A tryptophan with a leucine beside it forms the greasy landmark of this site on the target, an MPN domain-containing protein. Around the pair lie short helices and loops carrying an aspartate and two arginines. The binder is a 119-residue nanobody. All structures and binding effects described here are computed, and none has been measured.

Target sequence: MVQMKQEFIEEMVAHAKADLPNECCGILAGPDGKVMKVYRMSNVEASPFRFVMDPGELVQIDTEAGENGWELLAIYHSHTRSEAYPSDTDVRIAGGTAGLWPDVRYVLVSLMDMDDPSVRIFDITNDVVTEEPLEVV

Starting nanobody: QVQLQESGGGLVQAGGSLRLSCAASGYTDNILFMGWYRQAPGKEREFVAAILGESSTRYADSVKGRFTISRDNAKNTVYLQMNSLKPEDTAVYYCAANKLVRGDWVNYWGQGTQVTVSS

Predicted starting complex, target first:
């Protein structure tokens, strides 16, 4: 279960807007399910339709989080024109790292309505998508 | 695009040690991690250990404290030091590299090396 202050939701939304027209992506990290930092990442695809995390940035983030005693809690990305729900591509990407982070969650930010961005959080395990409550603390 | 060459498997008595090696060659840019997976007869392949970059490591709970993954300073060889081996560690061990190729995460696998732990 991932818990975060409203400011982290606002930071993800701000990142999503800043990267338009492309999808943004990044990492939420912290101890014991509690988000302490949002790591903005480059979308190496530079695409409004999909995201790809930079391997070098991901390694740097993983290292920094470990130095703080933090875990990677979630991977986030934005949808520029569709709802905040994982696409078939998103499910494939979730499975693509051979299960290295089996407990990580997936957060989607939808900018389909720019005046009312939607943020939802999911578990994606064995290609099964399960929505979880976003716990604002 | 990446070739992985494992070595160091064999037969060992319970409580013993083995060291596995995996050398990567070919196009080794954009690797997220290198690591080890294992598959026992009749079971699914399971994660054992991985190293990201130079020193960030992850371990399956079943091997924590007994196995250590490390990397050669030359960057393209990873090692798995397996101590306090148990019969349930008996499996084919596969080296893996996960690499970003044209926007997709691609897993490259070695041929596997047999580890057999006798009681």
């Amino acid at each position: 279960m991932v818990q975060m202050k409203q400011e982290f939701i606002e930071e993800m939304v701000a990142h999503a807007k800043a990267d338009l027209p492309n999808e943004c992506c990044g990492i939420l990290a912290g101890p014991d399910g509690k988000v302490m930092k949002v790591y903005r990442m480059s979308n190496v695809e530079a695409s409004p339709f999909r995201f790809v995390m930079d391997p070098g940035e991901l390694v740097q983030i993983d290292t920094e989080a470990g130095e703080n005693g933090w875990e990677l809690l979630a991977i986030y990305h934005s949808h520029t024109r569709s709802e905040a729900y994982p696409s078939d591509t998103d499910v494939r990407i979730a499975g693509g790292t051979a299960g290295l982070w089996p407990d990580v969650r997936y957060v989607l930010v939808s900018l389909m309505d720019m005046d009312d961005p939607s943020v939802r959080i999911f578990d994606i395990t064995n290609d099964v998508v399960t929505e979880e409550p976003l716990e604002v603390v | 695009q990446v070739q992985l060459q494992e070595s160091g498997g064999g037969l060992v008595q319970a409580g013993g040690s083995l060291r596995l090696s995996c050398a990567a060659s070919g196009y080794t840019d954009n690797i997220l991690f290198m690591g080890w997976y294992r598959q026992a007869p009749g079971k699914e392949r399971e994660f054992v250990a991985a190293i990201l970059g130079e020193s960030s490591t992850r371990y399956a709970d079943s091997v924590k404290g007994r196995f250590t993954i490390s990397r050669d300073n030359a960057k393209n060889t990873v090692y798995l030091q397996m101590n306090s081996l148990k019969p349930e560690d008996t499996a084919v061990y596969y080296c893996a590299a996960n690499k970003l190729v044209r926007g997709d995460w691609v897993n490259y696998w070695g041929q596997g090396t047999q580890v057999t732990v006798s009681s």

Residues are numbered sequentially along each chain, without an antibody numbering scheme. At the start, the nanobody's L32, F33, F47, L52 and R58 gather around target L100 and W101. Binder R58 forms a salt bridge with target D62, and binder D104 pairs with target R50 and R92. Each mutant is made from, and compared with, the current lead, meaning the best design so far.

## Mutant 1: F33→Y

F33→Y in CDR1 is predicted to be tolerated, scoring about level with the starting design. Either ring rests against target L100, and the added hydroxyl finds no steady partner. The current lead keeps phenylalanine.

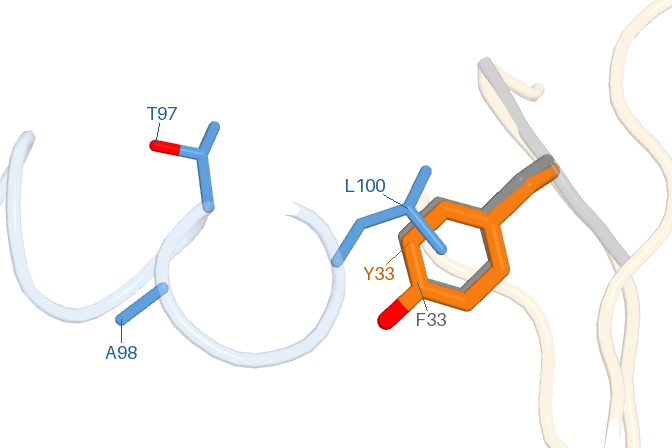
F33→Y, with the old side chain in gray, the new one in orange, and target T97, A98 and L100 in blue. The close-ups each come from a single predicted structure, whose polar contacts are dashed; the text counts only contacts that most of the models share.

## Mutant 2: R58→D

R58→D in CDR2 is predicted to be severely damaging. Arginine pairs with target D62 and lies against target L100 and W101, whereas the mutant cannot be placed reliably. A short, negative side chain probably gives up that packing and may also repel D62.

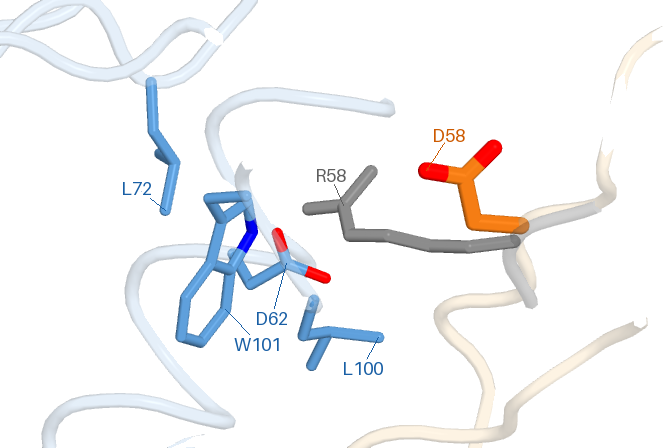
R58→D laid onto the earlier pose, near target D62, L72, L100 and W101.

## Mutant 3: S55→H

With S55→H in CDR2, the nanobody is predicted to bind more tightly, and this becomes the current lead. Serine has no lasting contact, while histidine lies along the target helix at D62, T63 and G66, with a backbone hydrogen bond to D62. Its ring plausibly covers surface that serine cannot reach.

The pose shifts as well. Binder L32 moves from target L58 and W101 to P55, and binder F47 leaves target L100. Binder F33 now reaches target W101, and framework Y37 hydrogen-bonds to the backbone of target G99.

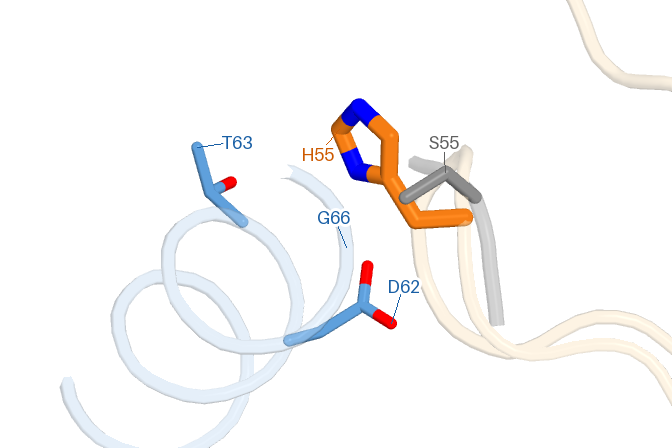
S55→H, with the old binder laid onto the new pose, beside target D62, T63 and G66.

## Mutant 4: R58→L

R58→L scores far below the current lead. In the shifted pose, this arginine hydrogen-bonds to the backbone of target L72 and touches target W101. With leucine, no dependable pose emerges. Being hydrophobic seems insufficient here without arginine's reach and polar tip.

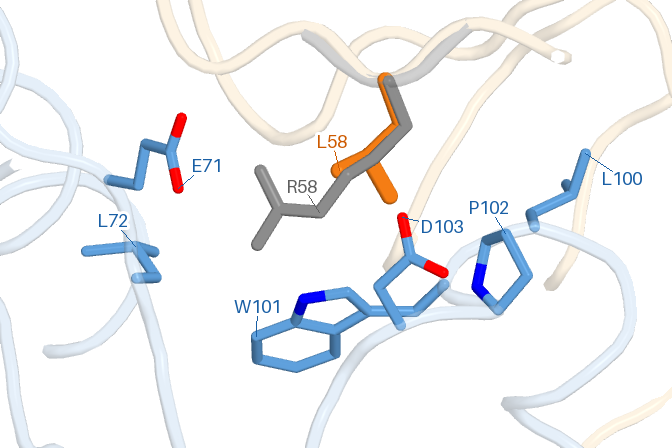
R58→L superposed on the earlier pose, among target L72, W101, P102 and D103.

## Mutant 5: D29→F and W105→F

Pairing D29→F in CDR1 with W105→F in CDR3 is predicted to be advantageous, and both enter the current lead. Binder position 29 has no stable target contact before or after. F105 retains the contacts with target G96 and T97 and adds W101, suggesting that the smaller ring fits more snugly. Elsewhere, binder R102 gains a backbone hydrogen bond to target R50, while binder E54 loses one to target D62. Neither substitution can be credited alone.

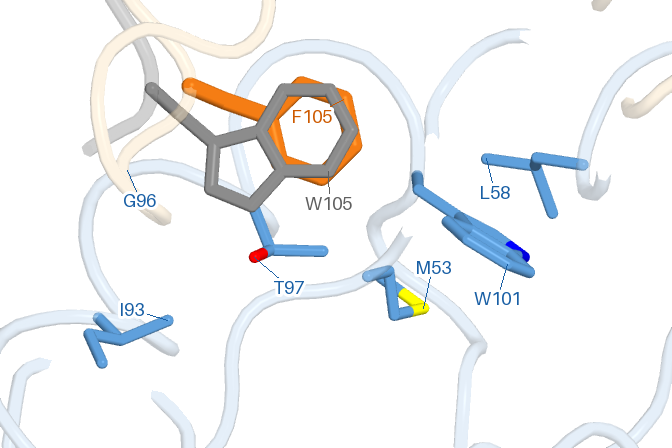
W105→F, with target M53, G96, T97 and W101.

## Mutant 6: F33→L

The F33→L mutant is predicted to bind more weakly. Leucine still touches target L100 and W101, and binder N30, L32 and L52 even pick up contacts, so the contacts do not explain the decline. Since tyrosine is tolerated in the starting design, a flat aromatic face may be what suits this patch.

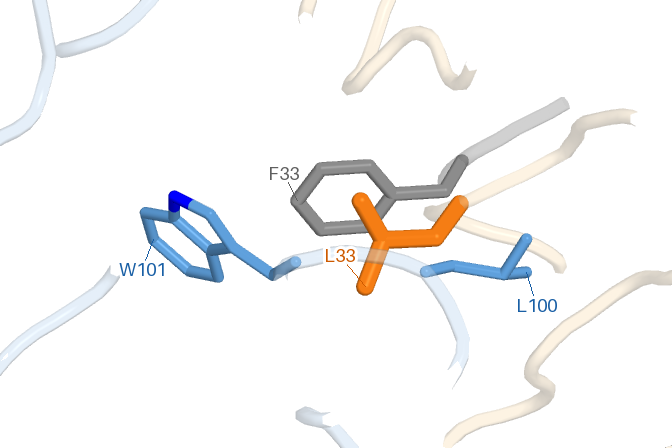
F33→L next to target L100 and W101.

## Mutant 7: R58→M and L100→F

Together, R58→M in CDR2 and L100→F in CDR3 score below the current lead. Methionine stays on target W101 but loses target P102 and the hydrogen bond to L72. Binder F100 keeps target P55 and trades M53 for V52. The loss of arginine's polar tip would fit the other results at binder position 58, although either substitution could be responsible.

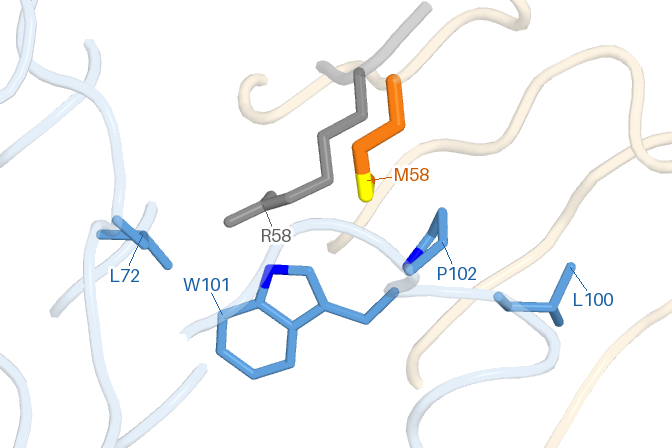
R58→M, shown with target L72, L100, W101 and P102.

## Mutant 8: L52→V and R102→Y

Combining L52→V in CDR2 with R102→Y in CDR3 is predicted to be highly damaging. The shorter valine holds on to target L58 but no longer reaches D62. Y102 only grazes target E45 and R50, and the backbone hydrogen bond to R50 disappears. Binder N98 and F105 also lose packing, and new CDR1 contacts apparently fail to compensate. The two effects cannot be separated.

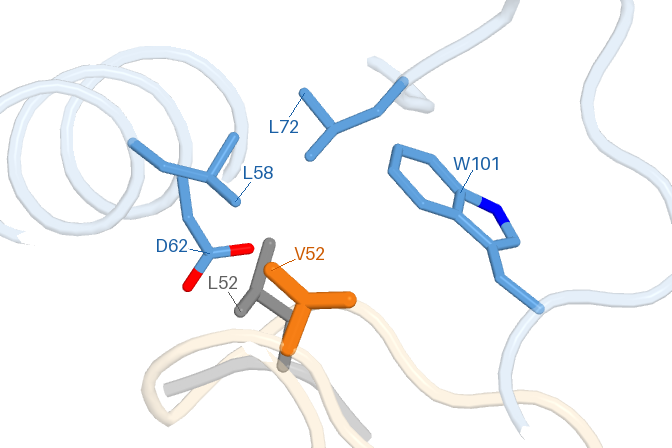
L52→V near target L58, D62, L72 and W101.

## Mutant 9: H55→N and N107→D

The mutant carrying H55→N in CDR2 and N107→D in CDR3 scores far below the current lead. Beforehand, H55 rests on target D62 and G66, and N107 merely brushes target G96, G99 and L100. Afterwards, the nanobody has no convincing placement. Losing the histidine ring is a plausible cause, but the added negative charge may contribute.

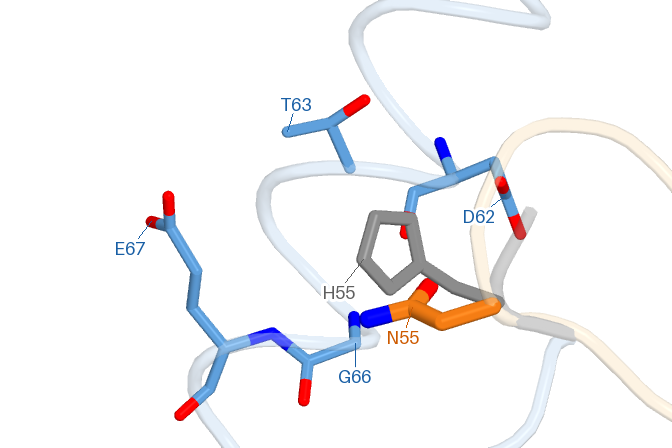
H55→N laid onto the earlier pose, alongside target D62, T63, G66 and E67.

## Mutant 10: F105→Y

F105→Y is predicted to be damaging. Tyrosine hydrogen-bonds to the backbone of target M53 and stays on T97, but gives up G96 and W101. Binder R102 loses its bond to target R50, though other hydrogen bonds form. Accommodating the hydroxyl may pull the ring from its seat, so a new hydrogen bond need not be a net gain.

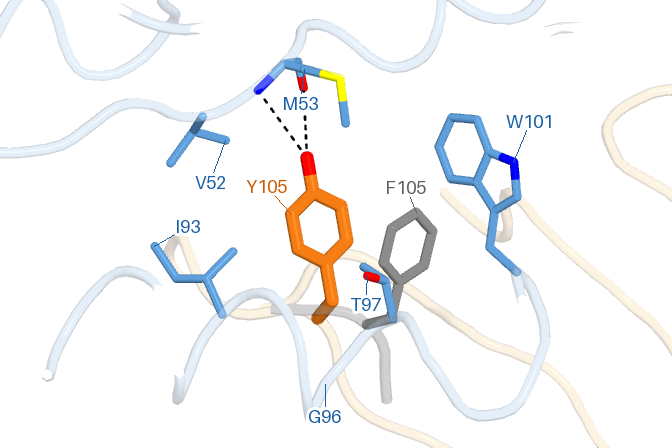
F105→Y amid target M53, G96, T97 and W101.

## Mutant 11: G35→Y

With G35→Y in CDR1, the nanobody is predicted to bind much more weakly. Glycine sits just within reach of target L100, and the mutant has no trustworthy pose. A bulky ring probably takes up the room that the target's leucine needs.

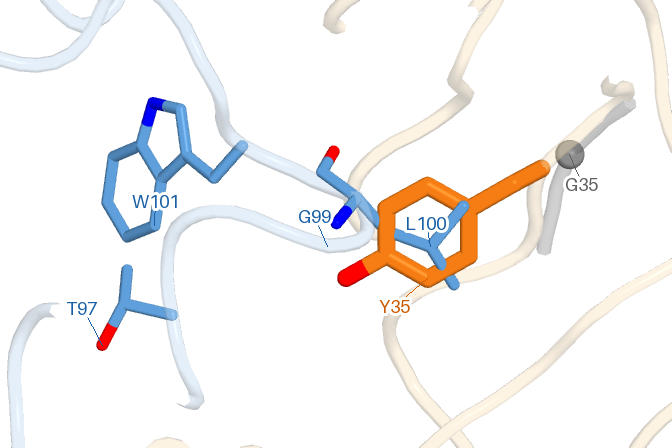
G35→Y superposed on the earlier pose, with target T97, G99, L100 and W101.

## Mutant 12: F105→Q

F105→Q scores below the current lead. Glutamine keeps target G96 but loses T97 and W101, and the bond from binder R102 to target R50 goes again. Taken with the tyrosine result, this suggests a preference for a compact, wholly nonpolar ring.

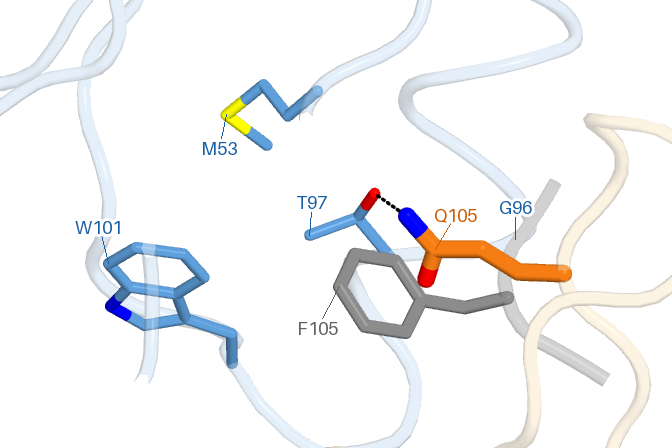
F105→Q beside target M53, G96, T97 and W101.

## Mutant 13: N98→Y

N98→Y in CDR3 is predicted to be strongly damaging. Asparagine simply touches target L100. Tyrosine keeps that contact and adds both packing and hydrogen bonds with target G96 and T97, so the contacts leave the result unexplained. Crowding in the middle of the interface is one possibility.

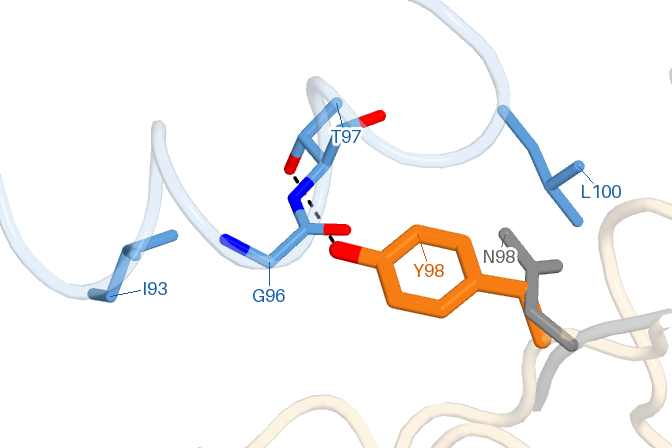
N98→Y, with target I93, G96, T97 and L100.

## Mutant 14: R102→V

The R102→V mutant is predicted to bind more weakly. Its backbone hydrogen bond to target R50 survives, and no change in contacts accounts for the drop. Valine, which is hydrophobic and branches close to the backbone, may suit this part of CDR3 less well than flexible, charged arginine.

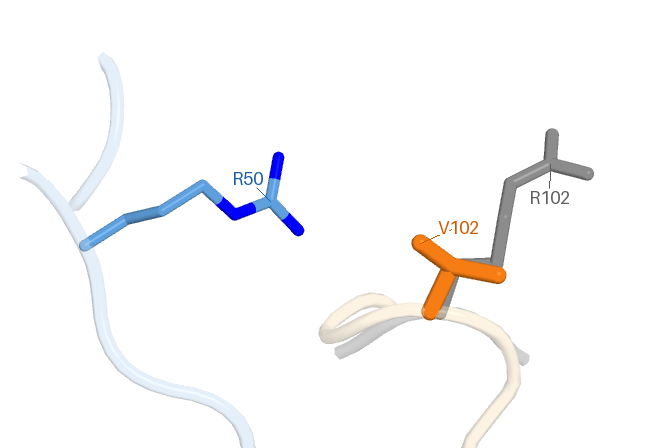
R102→V next to target R50.

## Mutant 15: G103→V

G103→V in CDR3 scores far below the current lead. Glycine only skims target R50, V52 and I93. Valine presses on R50 and V52, but neighbouring binder R102 loses its backbone bond to R50. The loop may need a shape that glycine adopts easily and valine resists.

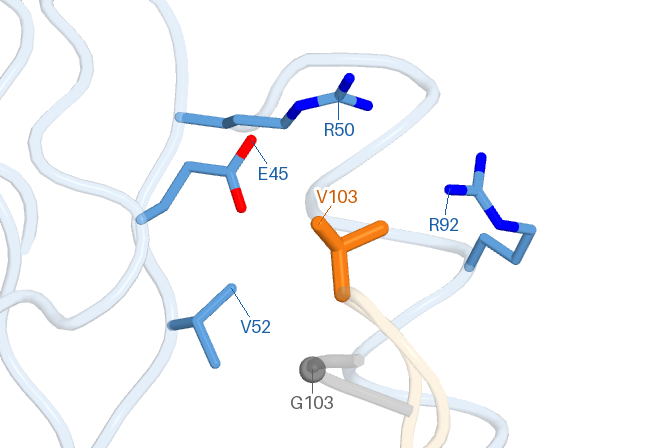
G103→V among target E45, R50, V52 and R92.

## Mutant 16: H55→G

H55→G is predicted to be very damaging. It removes the ring that lies on target D62 and G66, and the pose becomes uncertain. This single substitution supports the idea that histidine helps seat CDR2 on the helix, although glycine may also loosen the loop.

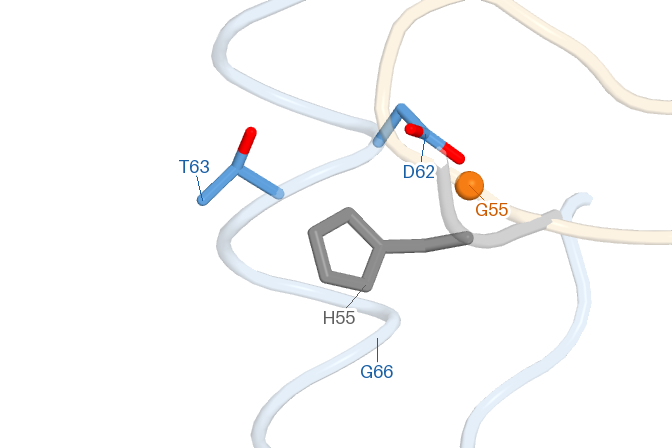
H55→G laid onto the earlier pose, near target D62, T63 and G66.

## Mutant 17: N107→P

With N107→P in CDR3, the nanobody scores below the current lead. The faint contacts with target G96, G99 and L100 vanish, and binder R58 comes off target W101, though binder F47, E54 and H55 gain contacts. Proline restricts the backbone and lacks an amide hydrogen, so the cost may lie in loop shape.

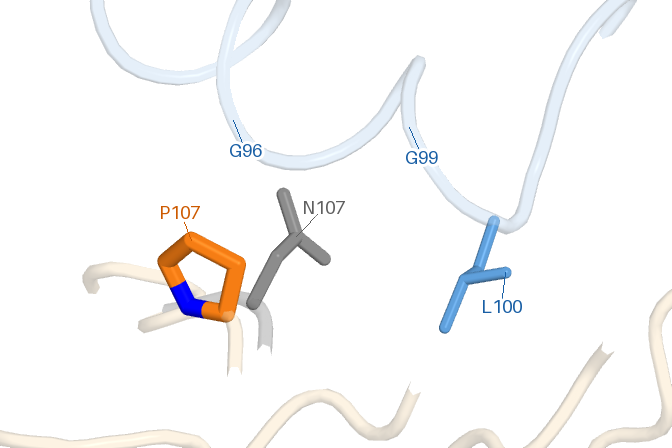
N107→P, shown with target G96, G99 and L100.

## Mutant 18: E54→M

E54→M in CDR2 is predicted to be advantageous and joins the current lead. Glutamate hardly meets target D62, whereas M54 makes a backbone hydrogen bond to it. That bond also appears in some lower-scoring mutants, so it is unlikely to be the whole reason. Removing a negative charge near the target's aspartate probably helps.

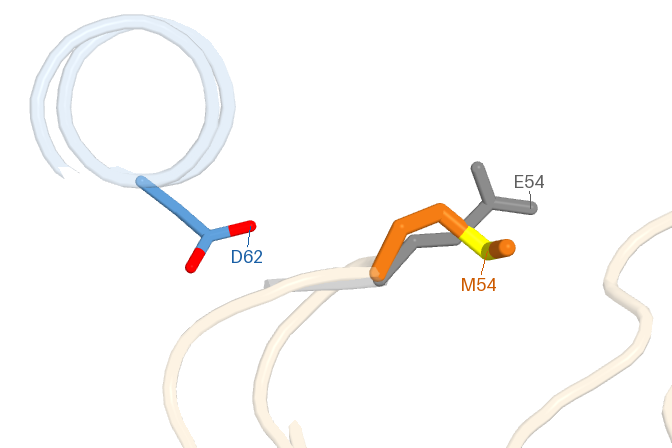
E54→M beside target D62.

## The resulting design

The best design carries D29→F, E54→M, S55→H and W105→F. It is predicted to bind far more tightly than the starting nanobody, and its interface is modelled with confidence.

Final nanobody: QVQLQESGGGLVQAGGSLRLSCAASGYTFNILFMGWYRQAPGKEREFVAAILGMHSTRYADSVKGRFTISRDNAKNTVYLQMNSLKPEDTAVYYCAANKLVRGDFVNYWGQGTQVTVSS

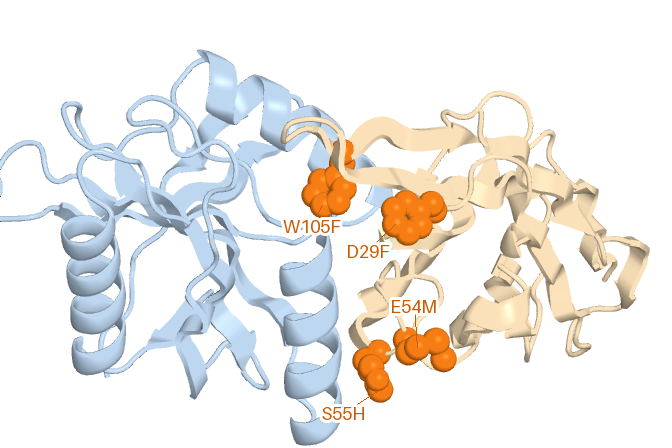
The final complex, with the target in pale blue, the nanobody in pale orange and the side chains that differ from the start as orange spheres.

The predictions favor a binder that wraps target L100 and W101 without crowding them. This means an aromatic ring at binder position 33 and phenylalanine at 105, with small residues at G35 and N98. Binder A50 and A96 also line target L100, and binder Y37 bonds to the backbone of target G99.

Along the helix bearing target D62, they favor histidine at binder position 55 and uncharged methionine over glutamate at 54, with binder L52 packing and S56 hydrogen-bonding alongside. Arginine is preferred at binder position 58: every mutant replacing it scores lower, even though it is not among the final design's main contacts. In CDR3, the favored arrangement keeps binder L100 on target M53 and P55, binder R102 and G103 beside target R50, and binder D104 paired with target R92.

The predictions argue against bulk at binder positions 35, 98 and 103, acidic side chains at 54 and 58, polar groups at 105, proline at 107, and removal of the rings at 33 and 55.